# Tuning an antibody against a DUF1722 protein

The target is a DUF1722 domain-containing protein from Bacillales: MNERRLMEQLWSREKYRVMYHSQAHYDRIRETLKENPALSDIETLIGEAVRIPPTPGSVRNAVQHMWGYFKKEADDSEKQEYLRLVEGASSGTIREKELLQFLGELAVKYSAEYLLNSTILKQPPH

The starting binder is an antibody Fv, made of heavy and light variable domains: VH: EVQLVQSGAEVKKPGESLKISCKGSGYTFTYYGIGWVRQMPGKGLEWMGIIYLLYSLARYSPSFQGQVTISADKSITTAYLQWSSLKASDTAMYYCARRDFHMGYDYWGQGTLVTVSS VL: DIVMTQTPLSSPVTLGQPASISCRSSQSVEDDGGETFLSWLQQRPGQPPRLLIYDVSNRFSGVPDRFSGSGAGTDFTLKISRVEAEDVGVYYCMQTNRAPYTFGGGTKVEIK

Predicted structure:
């Protein structure tokens, strides 16, 4: 209905997916949103971002931002599992999908609905 | 079109077990949660809990924690609500509904009437 | 838990006249991003609930424009501009901001 509202809803569900692929596109889209863009401008930038292969750095950055939702509530075993999964993903000994699955499970446990609506967790890559 | 089709009405005795079902169609089942809602005869609606299908993990209202089990079978796009030992006070209509983050509960099943009497 | 309080409990209305239903939440139903997780449901006699309004004021697909929602903060209103016979039923507000998700007690709309 309202193009700005549709754009904000799109960004809310895509921003961690964009960050997962490219911090540069994340920053660019945030700045573009301040400039009263068309919805198609945001869709184009998101499309460009997701075609960029993720790097270990962009994956770690996005995961750390999502982990921020749980830092105060997570118990010691969950913090240790997080650290294990992050290290394994960085070293290539653990699939990135396993780390994303863990974050999704925490989002269910701690009722982090914003994260559950995020496409990176709702529709994980590969 | 999105549809949630529930299993048929049940007449049970106290102490018996029961598992009722909610089959989703017309959408990608794992993209949404399925919530369960109780309506006691002549009363309002009560949220019982939800299952997030991608993770096969359930979360319960404190009022229902430990009293029911919410589960799902993704291969047949079906969610379940289950009692190990029914009580007469479980007599109610039970609805399933699809959880959308923005819209709340956007599509509802037709309901399953559960009657528990001696 | 967020308590949702509806008034009136019963709203007898002459056909073609407006109806107004109030819902008050015990605490905010708005998230940090500014979205308000307040919806309205209709339950016709013998039928399941159906979604009418989400995010305070957005009509769900297929809902007639005689239904409108408004509100801010903790006070919300559903209005039916001209009540028709098919509008008979119980109306519930619901919050989905914070689990456990909770409903108002319901408002019965009936033709007098």

The site is mostly helical. It joins the target's N-terminal stretch, from Met1 to Lys15, with Tyr69 and a segment running from Gln101 to Gln123.

Antibody residues carry H: or L: for the heavy or light chain, and target residues have no prefix. Numbering is sequential along each chain and follows no antibody scheme. All structures and binding effects described here are computed predictions rather than measurements. Each step is compared with the reference, the best design up to that point.

## 1. H:tyrosine 31 to serine

In CDR-H1, H:Tyr31 rests against Gln123 while its backbone hydrogen-bonds to Lys122. Serine is expected to hurt binding badly, and the starting design remains the reference. The variant has no reliable predicted pose, so the reason is uncertain, but serine may be too small to replace the ring's packing.

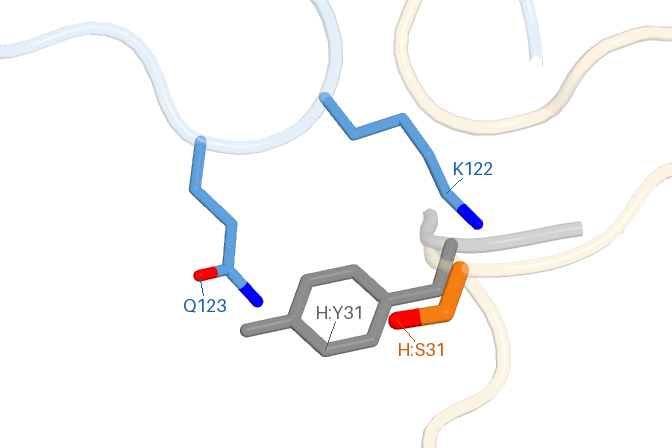
H:tyrosine 31 to serine beside Lys122 and Gln123, with the old side chain gray, the new one orange and target residues blue. The close-ups each come from a single predicted structure, whose polar contacts are dashed; the text goes by what most predictions agree on, which may be fewer bonds.

## 2. L:glycine 33 to histidine

L:Gly33, in CDR-L1, makes no consistent contact with the target. Histidine here is expected to help, and the variant becomes the reference. The new ring lies against Tyr114, and H:Arg59 picks up contact with Val108. Histidine probably reaches aromatic surface that glycine leaves unused.

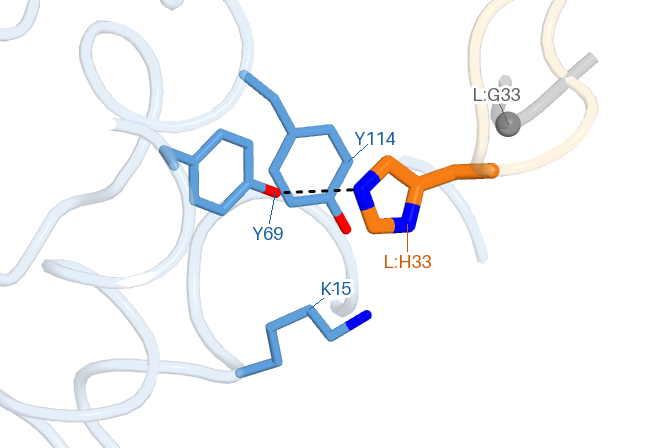
L:glycine 33 to histidine, with Lys15, Tyr69 and Tyr114.

## 3. H:tyrosine 55 to tryptophan

H:Tyr55 of CDR-H2 covers Gln101, Gly104 and Val108 and hydrogen-bonds to the backbone of Leu121. Predicted binding is about the same with tryptophan, so tyrosine stays. The larger ring touches Gly104, Val108, Leu116 and Leu121, while H:Tyr31 gains a hydrogen bond to Gln123. Added hydrophobic contact may offset the lost bond to Leu121.

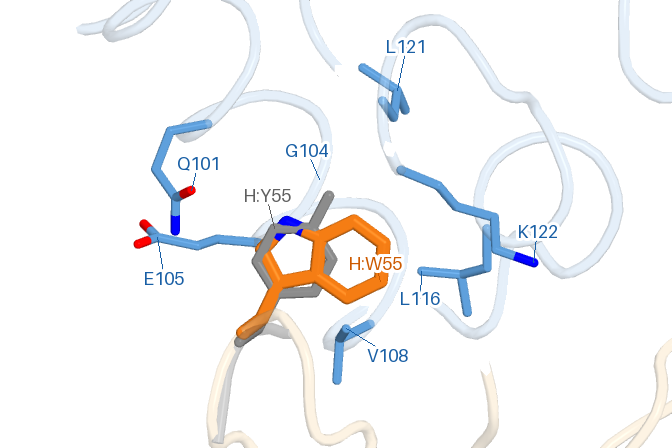
H:tyrosine 55 to tryptophan, near Gln101, Gly104, Val108, Leu116 and Leu121.

## 4. L:glutamate 35 to phenylalanine

L:Glu35, in CDR-L1, only grazes Arg5. This mutation is expected to help greatly and is carried forward. Phenylalanine settles against Glu8 and Ser12. Elsewhere, H:Tyr31 gains a hydrogen bond to Gln123 and H:Tyr55 loses its bond to Leu121. A ring likely covers this helix better than a carboxylate, which Glu8 may also repel.

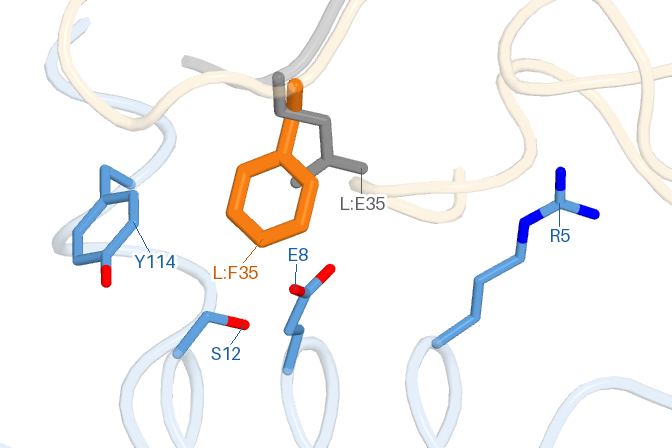
L:glutamate 35 to phenylalanine, with Arg5, Glu8, Ser12 and Tyr114.

## 5. H:histidine 102 to aspartate

From CDR-H3, H:His102 contacts Gln9 and hydrogen-bonds to Ser12. Aspartate is expected to hurt, and it is dropped. It forms a salt bridge with Arg5 and a hydrogen bond to Gln9, but gives up Ser12. Among other shifts, H:Tyr52 loses its bond to Glu113, and CDR-H2 loses some packing on Val108 and Leu116. The new charge pair may not repay those losses.

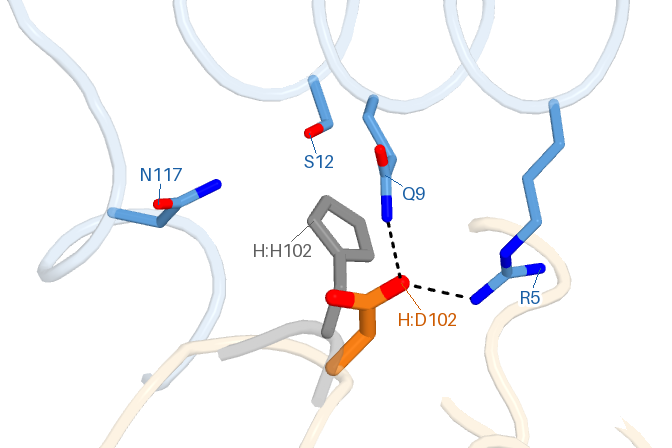
H:histidine 102 to aspartate, with Arg5, Gln9, Ser12 and Asn117.

## 6. H:leucine 57 to phenylalanine

H:Leu57, in CDR-H2, sits against Glu105 and Val108. The swap is expected to hurt severely, so the reference keeps leucine. Phenylalanine still meets Val108 but trades Glu105 for Lys109, and H:Tyr55 regains its bond to Leu121. These contacts do not explain so large a drop, though the rigid ring may fit the helix less well.

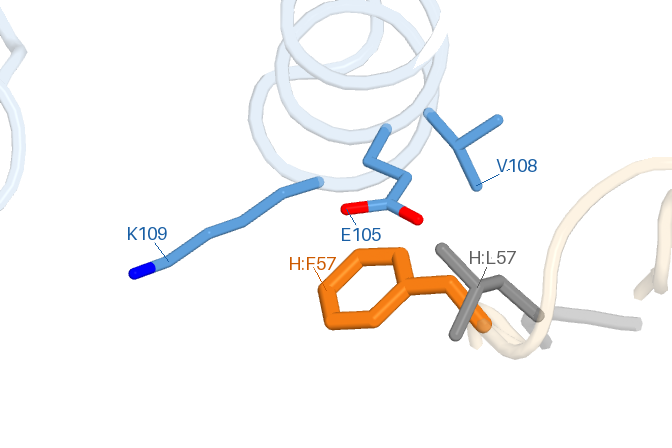
H:leucine 57 to phenylalanine, beside Glu105, Val108 and Lys109.

## 7. H:tyrosine 52 to methionine

H:Tyr52 of CDR-H2 lies across Val108 and Leu116 and hydrogen-bonds to Glu113. Methionine is expected to hurt a great deal and is set aside. It keeps both hydrophobic partners but loses the Glu113 bond, and H:Arg59 lets go of the Lys109 backbone. A flexible chain is probably a poor substitute for a flat ring here.

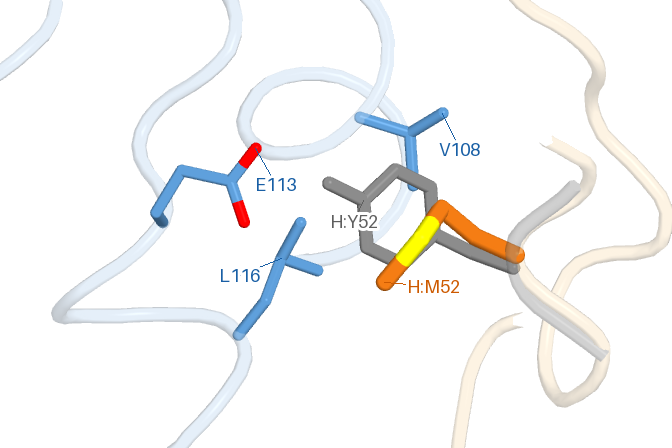
H:tyrosine 52 to methionine, with Val108, Glu113 and Leu116.

## 8. H:phenylalanine 101 to serine

In CDR-H3, H:Phe101 nestles among Glu113, Tyr114 and Asn117. Shrinking it to serine is expected to hurt sharply, and the reference stands. The variant cannot be placed on the target with confidence. Removing the ring plausibly leaves a gap in the middle of the interface.

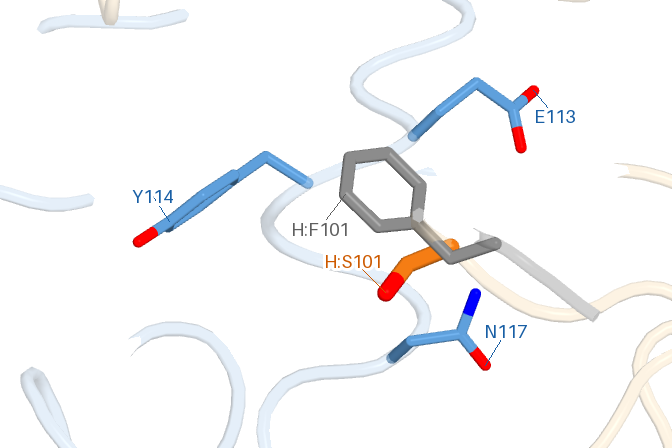
H:phenylalanine 101 to serine, with Glu113, Tyr114 and Asn117.

## 9. L:alanine 99 to leucine

L:Ala99, in CDR-L3, just brushes Ser111. Leucine is expected to help, and it joins the reference. Its own contacts with Ser111 and Glu113 are faint. However, L:Tyr101 now leans on Glu113, and H:Arg59 trades a hydrogen bond with Ser111 for one with the Val108 backbone. The benefit may be indirect, with the extra bulk positioning its neighbours.

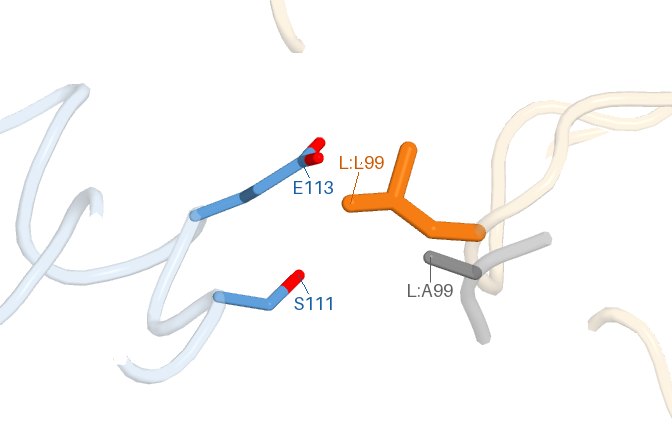
L:alanine 99 to leucine, near Ser111 and Glu113.

## 10. L:asparagine 58 to serine

L:Asn58 of CDR-L2 touches Met1. Serine is expected to make little difference, so asparagine remains. A hydrogen bond to Arg5 replaces the Met1 contact, apparently an even exchange.

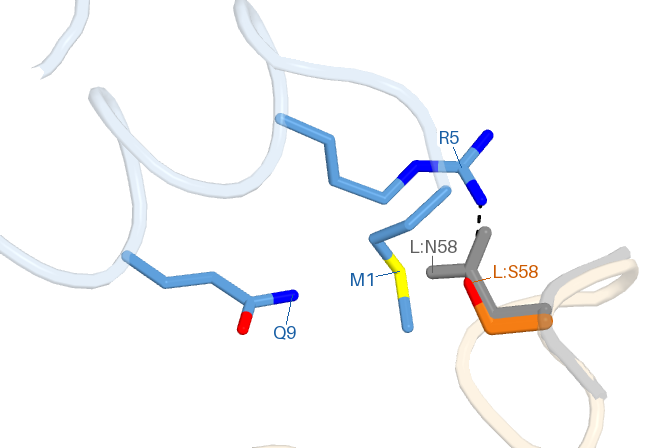
L:asparagine 58 to serine, with Met1, Arg5 and Gln9.

## 11. H:tyrosine 52 to arginine

In the current reference, H:Tyr52 rests on Val108 and Leu116 without a steady bond to Glu113. Arginine is expected to hurt badly and is not kept. It retains both contacts and even forms a salt bridge with Glu113. Elsewhere, L:His33 and L:Leu99 gain contacts, while H:Tyr31, H:Arg59 and L:Phe35 lose some. Taken with methionine, this suggests that ring shape matters more here than a polar link to Glu113.

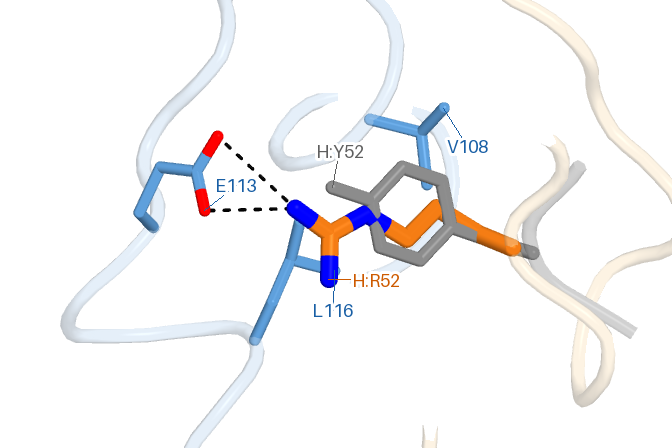
H:tyrosine 52 to arginine, with Val108, Glu113 and Leu116.

## 12. H:tyrosine 31 to glutamate

H:Tyr31 now lies against both Lys122 and Gln123, with hydrogen bonds to each. Glutamate is expected to hurt, leaving the reference unchanged. The hydrogen bonds survive but the packing disappears. As with serine, the missing ring is the likely cost.

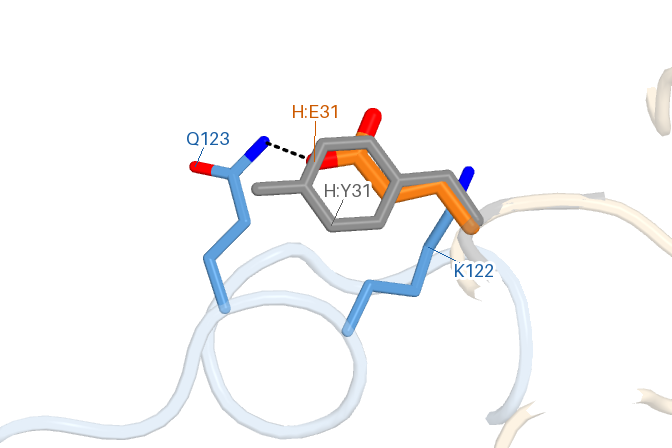
H:tyrosine 31 to glutamate, beside Lys122 and Gln123.

## 13. H:leucine 54 to valine and L:tyrosine 54 to tryptophan

H:Leu54, in CDR-H2, skims Gln101, Leu121 and Lys122, while the framework residue L:Tyr54 contacts Met1. Together the mutations are expected to hurt severely, and neither is retained. Valine meets Lys122, and tryptophan spreads over Met1, Arg5 and Gln9. Some heavy-chain hydrogen bonds return, but L:Phe35 loses Gln9 and Ser12, and H:Tyr55 loses Val108. Disturbed neighbours could explain the drop, though neither mutation can be blamed alone.

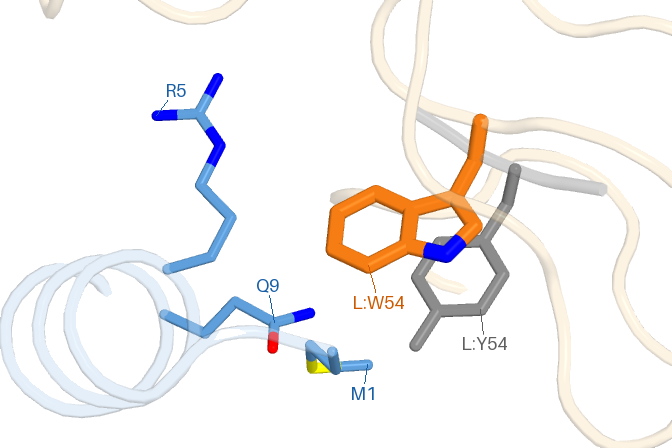
L:tyrosine 54 to tryptophan, with Met1, Arg5 and Gln9.

## 14. L:tyrosine 54 to phenylalanine

This mutation removes only the hydroxyl from the framework ring that touches Met1. It is expected to be roughly neutral, and tyrosine stays. Phenylalanine loses Met1 and makes only glancing contact with Gln9, suggesting that the hydroxyl and the Met1 contact contribute little.

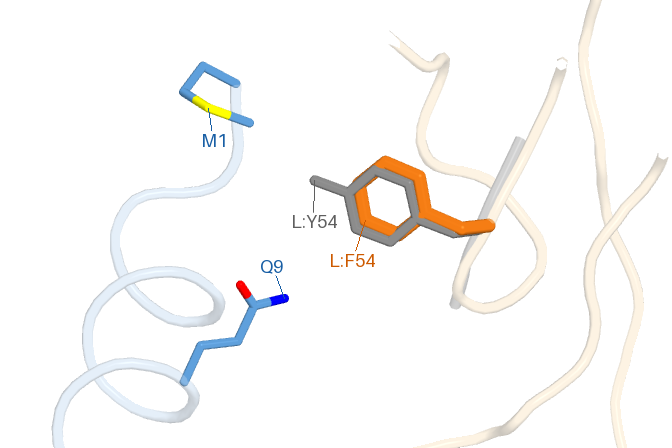
L:tyrosine 54 to phenylalanine, near Met1 and Gln9.

## 15. H:tyrosine 52 to tryptophan and H:leucine 53 to proline

H:Tyr52 covers Val108 and Leu116, while its loop neighbour H:Leu53 has no lasting target contact. The pair is expected to help, giving a new reference. Tryptophan keeps both contacts and extends onto Glu113, and proline stays off the target. L:His33 also gains a hydrogen bond to Tyr69, and L:Leu99 closes onto Ser111. A broader ring, a stiffer loop or both could be responsible, since neither mutation is tried alone.

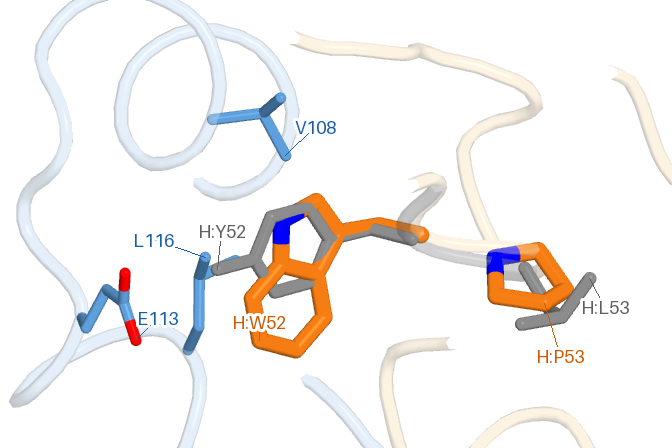
H:tyrosine 52 to tryptophan and H:leucine 53 to proline, with Val108, Glu113 and Leu116.

## 16. H:tyrosine 55 to threonine

H:Tyr55 now spans Gln101, Gly104, Glu105, Val108 and Leu116. Threonine is expected to hurt greatly, so the reference holds. No dependable pose emerges for the variant. Because Gly104 has no side chain, it probably leaves a hollow that tyrosine or tryptophan can fill but threonine cannot reach.

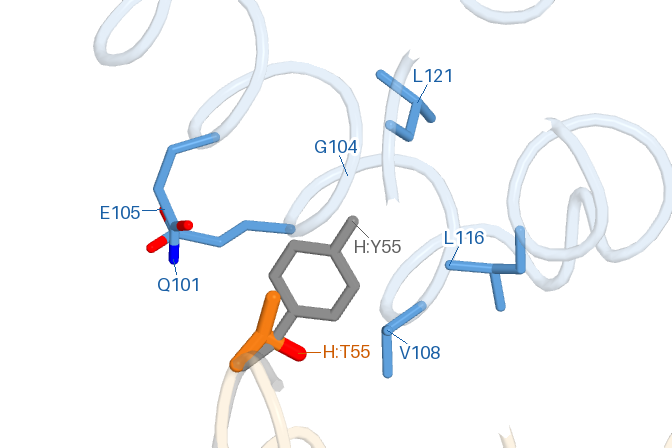
H:tyrosine 55 to threonine, laid onto the reference pose near Gln101, Gly104, Glu105, Val108 and Leu116.

## What this target wants from a binder

The best design overall comes from step 15: VH: EVQLVQSGAEVKKPGESLKISCKGSGYTFTYYGIGWVRQMPGKGLEWMGIIWPLYSLARYSPSFQGQVTISADKSITTAYLQWSSLKASDTAMYYCARRDFHMGYDYWGQGTLVTVSS VL: DIVMTQTPLSSPVTLGQPASISCRSSQSVEDDHGFTFLSWLQQRPGQPPRLLIYDVSNRFSGVPDRFSGSGAGTDFTLKISRVEAEDVGVYYCMQTNRLPYTFGGGTKVEIK

It differs from the start by H:Trp52, H:Pro53, L:His33, L:Phe35 and L:Leu99. Its interface is confidently modelled, and it is predicted to bind far better.

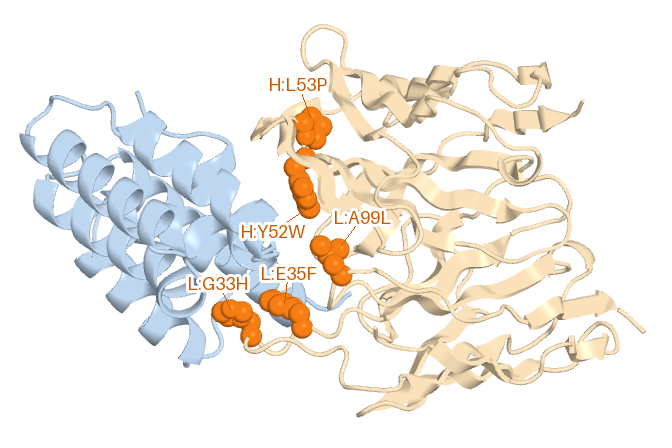
The whole final complex, with the target pale blue, the binder pale orange and side chains that differ from the start as orange spheres.

The predictions favor aromatic rings at the heavy-chain positions that carry the interface: H:Tyr31 against Lys122 and Gln123, H:Trp52 (alongside H:Pro53) over Val108 and Leu116, tyrosine or tryptophan at H:55 over Gly104, and H:Phe101 by Tyr114. On the light chain they favor larger side chains where contact is sparse, with histidine reaching Tyr114, phenylalanine covering Glu8 and Ser12, and leucine near Ser111.

Polar contacts accompany this packing. H:Arg99 and L:Tyr101 engage Glu113, H:Arg59 bonds to the target's backbone, and L:Asp55 pairs with Arg5, though no step tests these residues. Near Met1, conservative changes at L:54 and L:58 appear tolerated.

The predictions argue against replacing interface rings with small, flexible or charged side chains, even when a salt bridge results. Bulk is not favored everywhere either: at H:57, they strongly prefer leucine to phenylalanine.